Researcher: How does a small protein grip a site where exposed hydrophobic side chains lie among acidic ones? The target is a CopY family transcriptional repressor from Bacillota, possibly a single domain.

Target sequence: MNDKIKRLGDAELEMMLVIWDTSEPVTSNYILERLHGRRGWALSTLMTALARLAAKGFVYCDRTTRTNLYSALISAEEYKAKESRSILEKLYGNSLQNLVTSLYDSHTINDADLSELQKLIEKIERRKNNHA

Starting 72-residue minibinder: MPTPEEQEILEAVHKAGRRARARGTDPAEAARRAARRFGIEVDPEALEAAKRDGRFAMPVMYRRIREVLRAR

Predicted structure:
Amino acid sequence: MNDKIKRLGDAELEMMLVIWDTSEPVTSNYILERLHGRRGWALSTLMTALARLAAKGFVYCDRTTRTNLYSALISAEEYKAKESRSILEKLYGNSLQNLVTSLYDSHTINDADLSELQKLIEKIERRKNNHA
Amino acid sequence: MPTPEEQEILEAVHKAGRRARARGTDPAEAARRAARRFGIEVDPEALEAAKRDGRFAMPVMYRRIREVLRAR
Repeated sequence: MNDKIKRLGDAELEMMLVIWDTSEPVTSNYILERLHGRRGWALSTLMTALARLAAKGFVYCDRTTRTNLYSALISAEEYKAKESRSILEKLYGNSLQNLVTSLYDSHTINDADLSELQKLIEKIERRKNNHA
Repeated sequence: MPTPEEQEILEAVHKAGRRARARGTDPAEAARRAARRFGIEVDPEALEAAKRDGRFAMPVMYRRIREVLRAR
């Protein structure tokens, strides 16, 4: 199911992040105001990008109101899961170890991050051992 | 991309939620009832979890609509 979720370009992702930051339908003007200073878009440019998001199945556009209202159709969680799986497969051969090593060797993550991962692993192992 | 049948159901679900919000009643429950008219049962705990996290109900609805219709 989520392997049918299309990849978002950088601008489309920024727009979805604005939409995902609310639980209520929003107008195009709301999105434009939240992007102000980051993108410098005219409303027409935003409307074209919203049409692309709708065509990709990321948003529902309610046209029955005086001003169009937009709602997310794909959750941030679903998208993150799809993107994480794609990156892990395409760049790291489905090896989480390769991903973590790459991030550590490039100084993208540090020893404190590894310590937090170790805590997470210990927490998960405790859950597995609490089945009786 | 929602299919035409999925689009019809999403429209009904969204309209029910919007009407409920205008009346001060629960939009997620109204959406769930609307989906039932199409033979689609959505888990109320999934909707409640989205609500607790401050998230849209629509992705929960759409995921279930896809599961039911695309399995046919």

Modeller: Every structure and binding effect here is computed from models, not measured.

Researcher: Each trial alters the running best, initially this binder. Its Pro59, in helix 4, rests against target Ala72, Leu73, Ile74 and Ser75. Is binding better with arginine in place of Pro59?

Modeller: No, it is predicted to be far worse. No reliable pose emerges, perhaps because a long, charged side chain fits poorly where the compact ring sits.

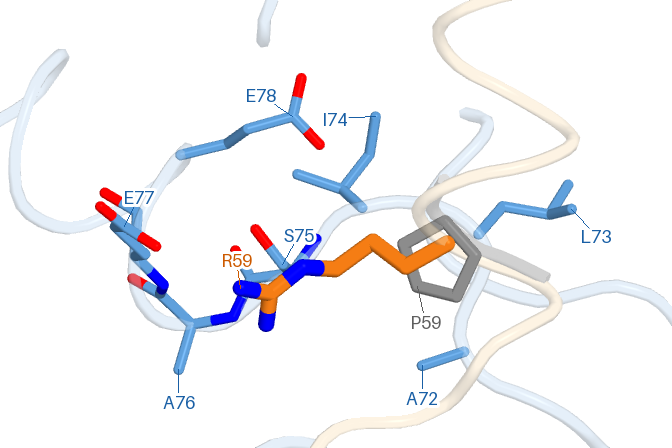
Arginine (orange) in place of Pro59 (gray), overlaid on the earlier pose, with target Ala72 through Glu78 in blue. Each close-up shows one of several predicted models, with close polar atoms joined by dashes; a bond that most other predictions lack is treated as absent in the text.

Researcher: Binder loop residue Phe56 touches target Ile19, Thr22 through Pro25, Ser71 and Ala72. True or false: tyrosine in its place boosts affinity.

Modeller: False; predicted affinity stays about level. Tyrosine gains a backbone-to-backbone hydrogen bond with target Thr22 but loses Ile19 and Ala72, while binder Met58 leaves target Tyr60. These changes may cancel. Phenylalanine stays.

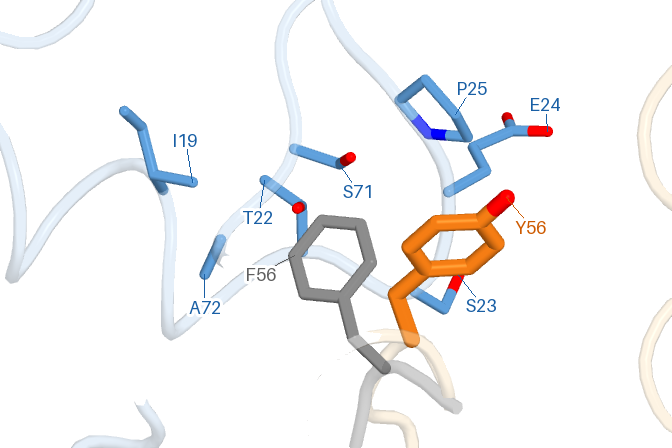
Tyrosine in place of Phe56, beside target Thr22 through Pro25.

Researcher: Consider methionine in place of Arg55, which grazes target Ser23, and proline in place of Arg66, which pairs with target Glu78. Do they raise, lower or preserve binding?

Modeller: They lower predicted binding greatly, leaving no credible complex. Proline removes a salt bridge and may distort helix 4, but either substitution could be responsible.

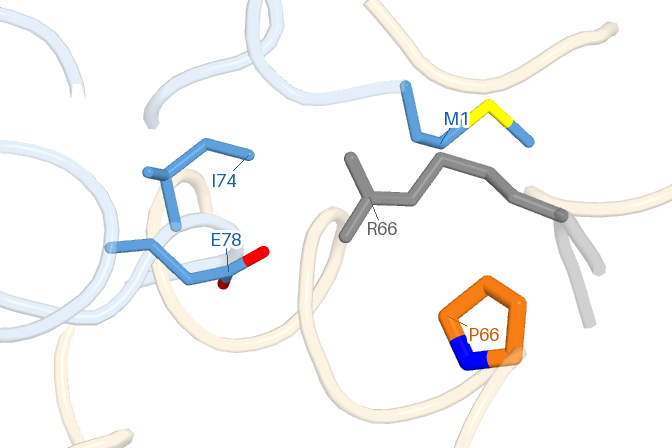
Proline in place of Arg66, overlaid on the earlier pose near target Ile74 and Glu78.

Researcher: Evaluate serine in place of His14, a helix 1 residue that touches target Tyr60 and hydrogen-bonds to target Asp62.

Modeller: Predicted affinity increases, making this the running best. Serine keeps only the Tyr60 contact, and binder Met58 loses its own contact with that ring. The contacts don't explain the gain, though a smaller residue might ease crowding.

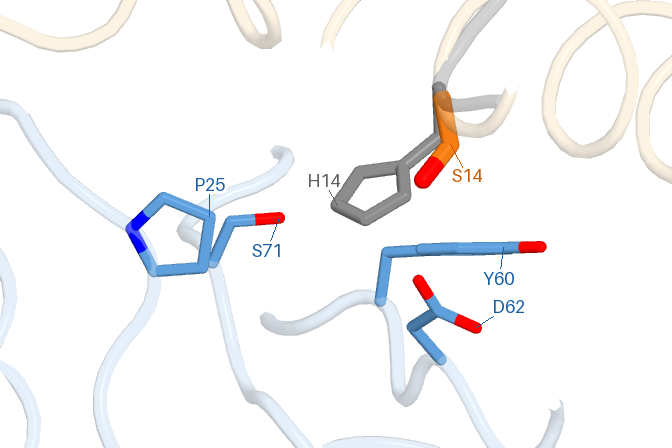
Serine in place of His14, near target Tyr60 and Asp62.

Researcher: With Ser14 carried forward, is binding better with alanine in place of Pro59, against target Ala72 through Ser75?

Modeller: No, the prediction is far worse, with no dependable pose. Smallness alone seems insufficient; proline's ring shape or rigidity may matter.

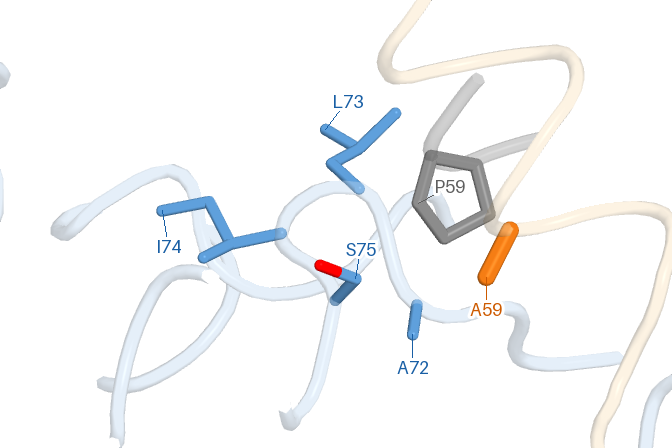
Alanine in place of Pro59, beside target Ala72 through Ser75.

Researcher: True or false: phenylalanine in place of Gly54, a loop residue brushing target Thr22 and Ser23, boosts affinity.

Modeller: False; computed affinity drops sharply. The new ring meets target Pro25, binder Asp53 reaches target Ser23, and binder Arg55 reaches target Trp20 and Thr22. However, binder Phe56 loses target Ser23, Pro25 and Ser71, suggesting that the added bulk displaces the loop.

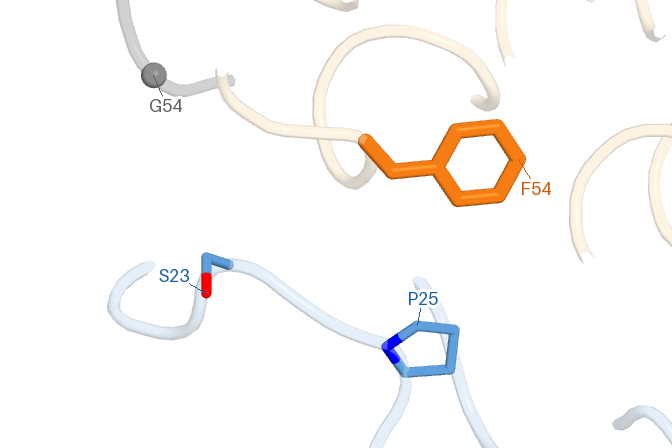
Phenylalanine in place of Gly54, near target Ser23 and Pro25, with the old binder overlaid on the new pose.

Researcher: Consider tryptophan in place of Met1, which touches target Ala55, with arginine in place of Phe56, on the patch around target Pro25. What happens to binding?

Modeller: It is predicted to fall steeply, and the binder finds no convincing position. Arginine may be costly to bury there, although its effect isn't isolated.

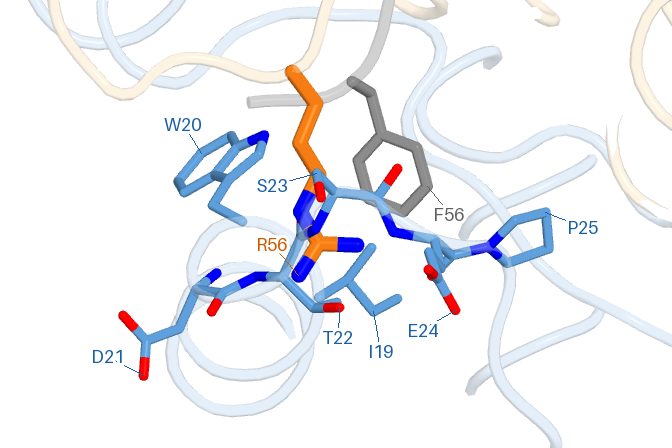
Arginine in place of Phe56, overlaid on the earlier pose beside target Ile19 through Pro25.

Researcher: Evaluate alanine in place of Leu10, which contacts target Tyr60 and Leu73, plus tyrosine in place of Pro59, on target Ala72 through Ser75.

Modeller: Modelled affinity decreases greatly, without a trustworthy pose. The pair plausibly removes hydrophobic packing at one spot and overfills another.

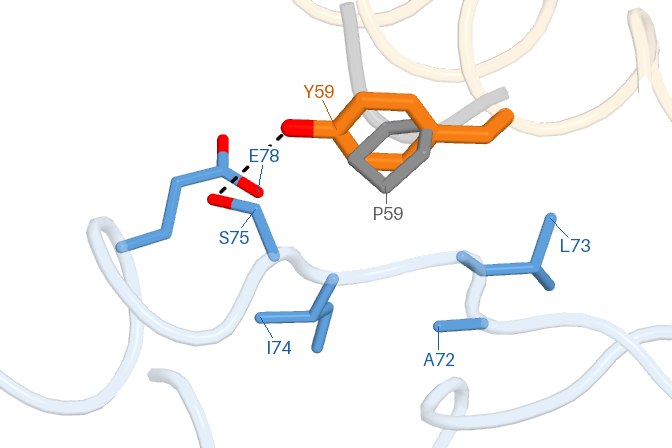
Tyrosine in place of Pro59, near target Ala72 through Ser75.

Researcher: Binder Arg21 skims target Glu24 and Pro25, and binder Arg63 forms a salt bridge with target Glu78. Is binding better with proline in place of Arg21 and serine in place of Arg63?

Modeller: No, it is expected to be far worse, and the docking is uncertain. Disrupting helix 1, losing the charge pair, or both could explain it.

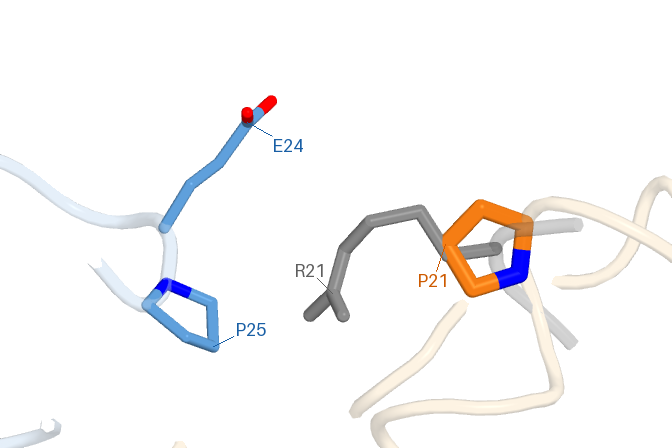
Proline in place of Arg21, overlaid on the earlier pose near target Glu24 and Pro25.

Researcher: True or false: leucine in place of Pro59, along target Ala72 through Ser75, boosts affinity.

Modeller: False; predicted affinity plunges, with no clear binding mode. Hydrophobicity apparently cannot replace proline's geometry.

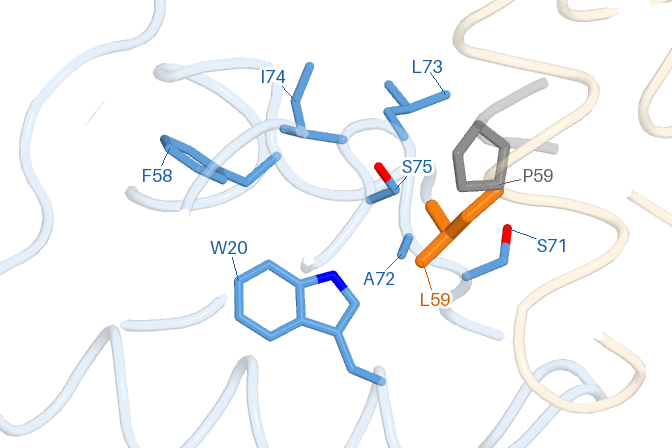
Leucine in place of Pro59, overlaid on the earlier pose beside target Ser71 through Ser75.

Researcher: Consider tryptophan in place of Pro59, against that same target stretch. Does it raise, lower or preserve binding?

Modeller: It lowers computed binding severely. No reliable complex appears; the broad indole probably lacks room, and it cannot restrain the backbone as proline does.

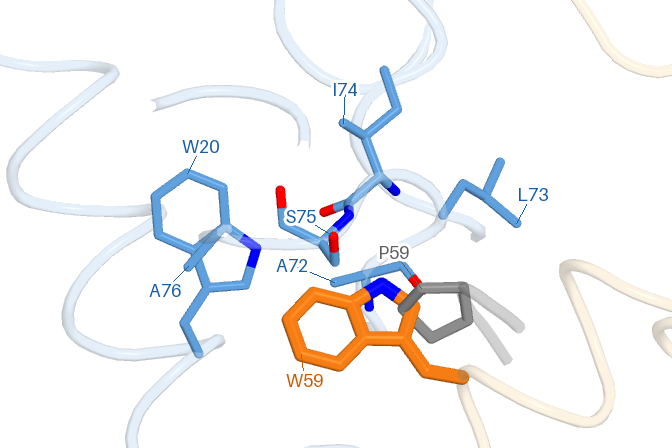
Tryptophan in place of Pro59, near target Trp20 and Ala72 through Ala76.

Researcher: Evaluate tyrosine in place of Met58, which touches target Leu73, with valine in place of Tyr62, which covers target Leu73 and Ile74.

Modeller: Predicted affinity decreases sharply, and the pose is unresolved. Valine may fall short of those hydrophobic residues, or the new tyrosine may crowd them.

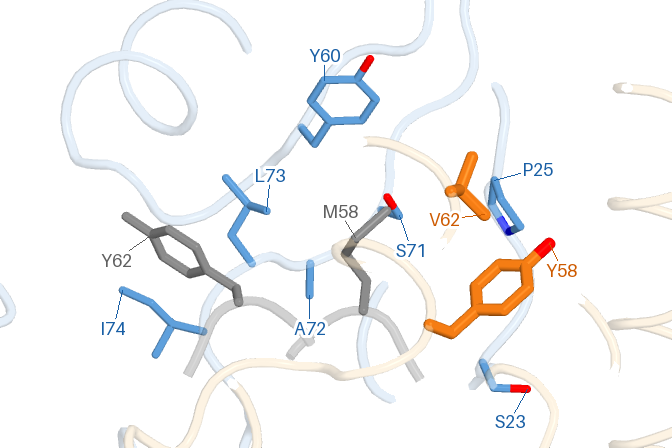
Tyrosine in place of Met58 and valine in place of Tyr62, near target Tyr60, Leu73 and Ile74.

Researcher: Binder Arg18 makes a salt bridge with target Asp62, hydrogen-bonds to target Thr64 and touches target Thr65. Is binding better with phenylalanine in its place?

Modeller: No, far worse in the prediction, with no credible placement. Phenylalanine offers neither charge nor a side-chain hydrogen bond, which this polar patch probably needs.

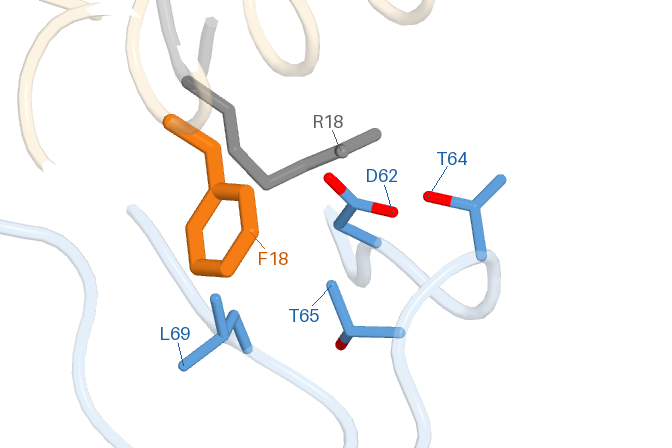
Phenylalanine in place of Arg18, near target Asp62, Thr64 and Thr65.

Researcher: True or false: affinity rises with tryptophan in place of Met1, on target Ala55, and threonine in place of Arg55, grazing target Ser23.

Modeller: False; modelled affinity goes down. Tryptophan contacts target Ala54 and Ala55, while threonine only brushes target Thr22 and Ser23. These contacts leave the decline unexplained.

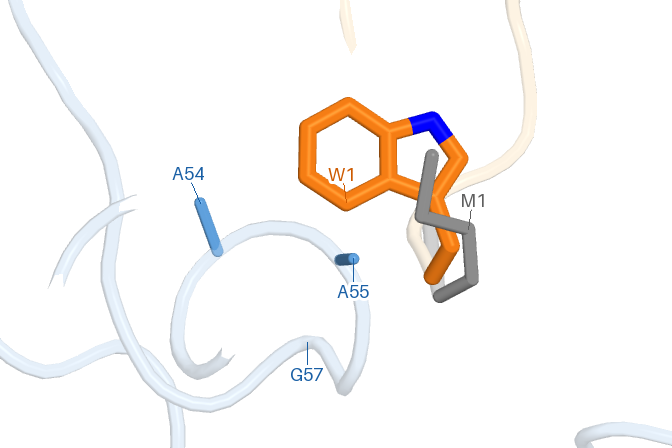
Tryptophan in place of Met1, near target Ala54 and Ala55.

Researcher: Consider leucine in place of Met1, again on target Ala55, and phenylalanine in place of Glu11, which just reaches target Tyr60. How does binding respond?

Modeller: It is predicted to weaken greatly. With no dependable pose and neither substitution tried alone, the cause is unclear.

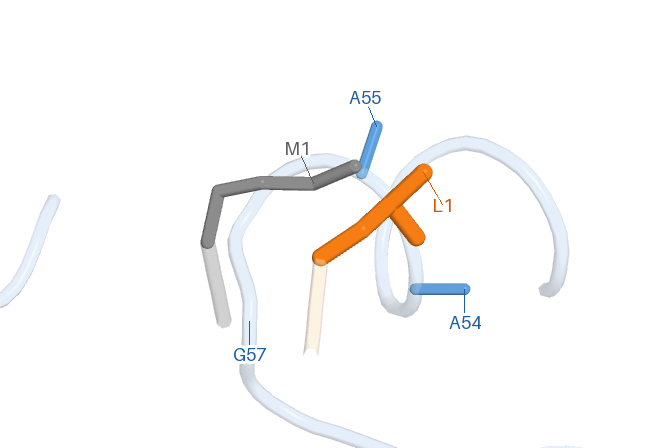
Leucine in place of Met1, near target Ala54 and Ala55.

Researcher: Evaluate glutamate in place of Ala22, which has no lasting target contact, with serine in place of Phe56, which spans target Ile19, Thr22 through Pro25, Ser71 and Ala72.

Modeller: Predicted affinity increases, and both join the running best. Binder Glu22 stays off the interface, and the serine touches only target Ser23. Meanwhile, binder Gly54 gains a backbone-to-backbone hydrogen bond with target Ser23, binder Arg21 settles on target Pro25, and binder Met58 shifts from target Leu73 to Tyr60. Removing the ring may let the loop sit better, but neither substitution can take sole credit.

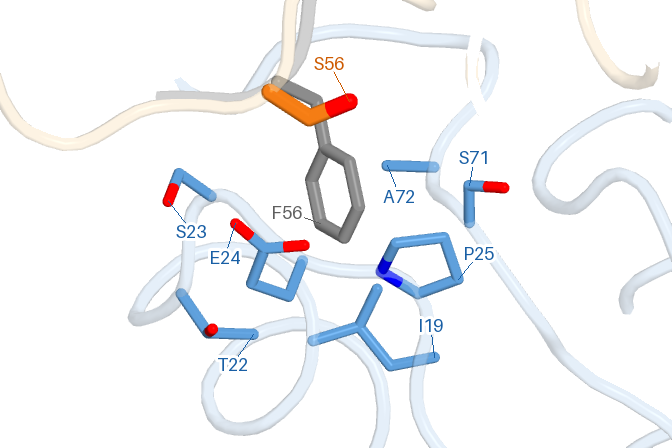
Serine in place of Phe56, beside target Thr22 through Pro25.

Researcher: From that design, is binding better with alanine in place of Glu11, now against target Tyr60, and lysine in place of Pro59, on target Ala72 through Ser75?

Modeller: No, the prediction is far worse, with no convincing complex. This matches the other Pro59 replacements, though losing Glu11 may contribute.

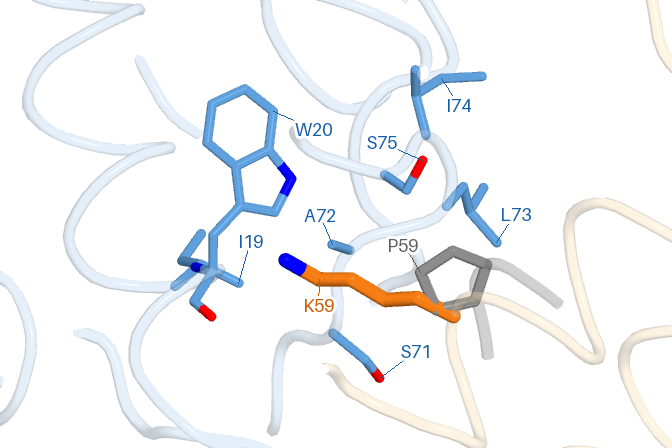
Lysine in place of Pro59, overlaid on the earlier pose beside target Ser71 through Ser75.

Researcher: True or false: affinity improves with glycine in place of Leu10, on target Tyr60 and Leu73, and arginine in place of Ser56, on target Ser23.

Modeller: False; computed affinity falls steeply, and no pose is reliable. Glycine may cost packing and helix stability, while arginine may crowd the loop.

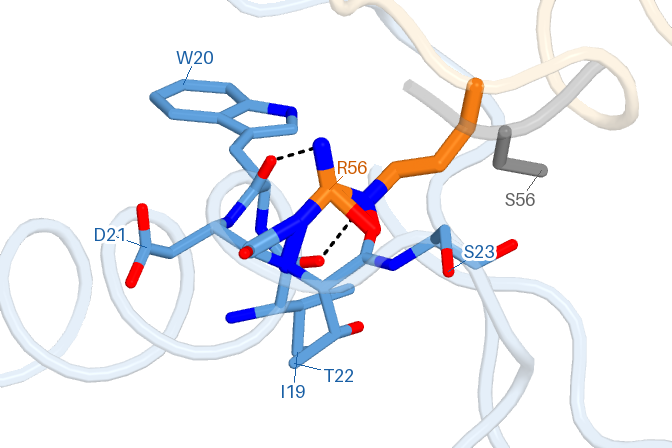
Arginine in place of Ser56, near target Ile19 through Ser23.

Researcher: Which design is best overall?

Modeller: The one with serine in place of His14, glutamate in place of Ala22 and serine in place of Phe56. Its interface is confidently modelled, and it is predicted to bind far better than the start.

Final sequence: MPTPEEQEILEAVSKAGRRARERGTDPAEAARRAARRFGIEVDPEALEAAKRDGRSAMPVMYRRIREVLRAR

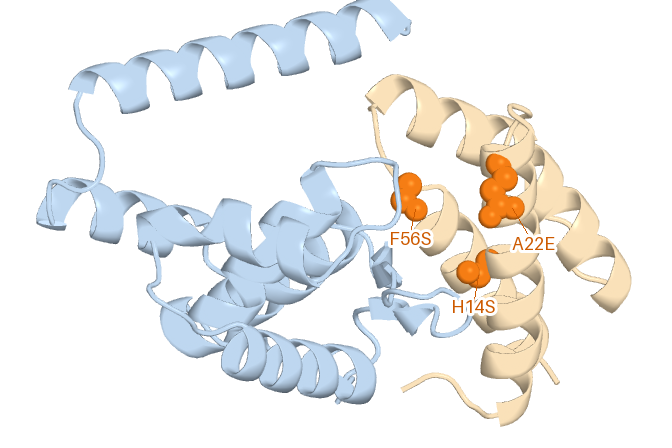
The final complex, with the target pale blue, the binder pale orange and the substituted side chains as orange spheres.

Researcher: What does this target want from a binder?

Modeller: The predictions favor a hydrophobic centre: binder Pro59 against target Ala72 through Ser75, with binder Leu10, Met58 and Tyr62 covering target Tyr60, Leu73 and Ile74. Around it, they favor arginines facing acids, most clearly binder Arg18 at target Asp62. Binder Arg21 also pairs with target Glu24, binder Arg55 with target Glu77, and binder Arg63 and Arg66 with target Glu78, though none of these is tested alone.

They also favor small binder residues: serine at 14, glycine at 54 and, at least alongside Glu22, serine at 56. They argue against replacing Pro59, putting phenylalanine at 18 or adding bulk at 54. Less certainly, since the evidence comes from paired substitutions, they disfavor shrinking Leu10, arginine at 56 and new prolines within helices.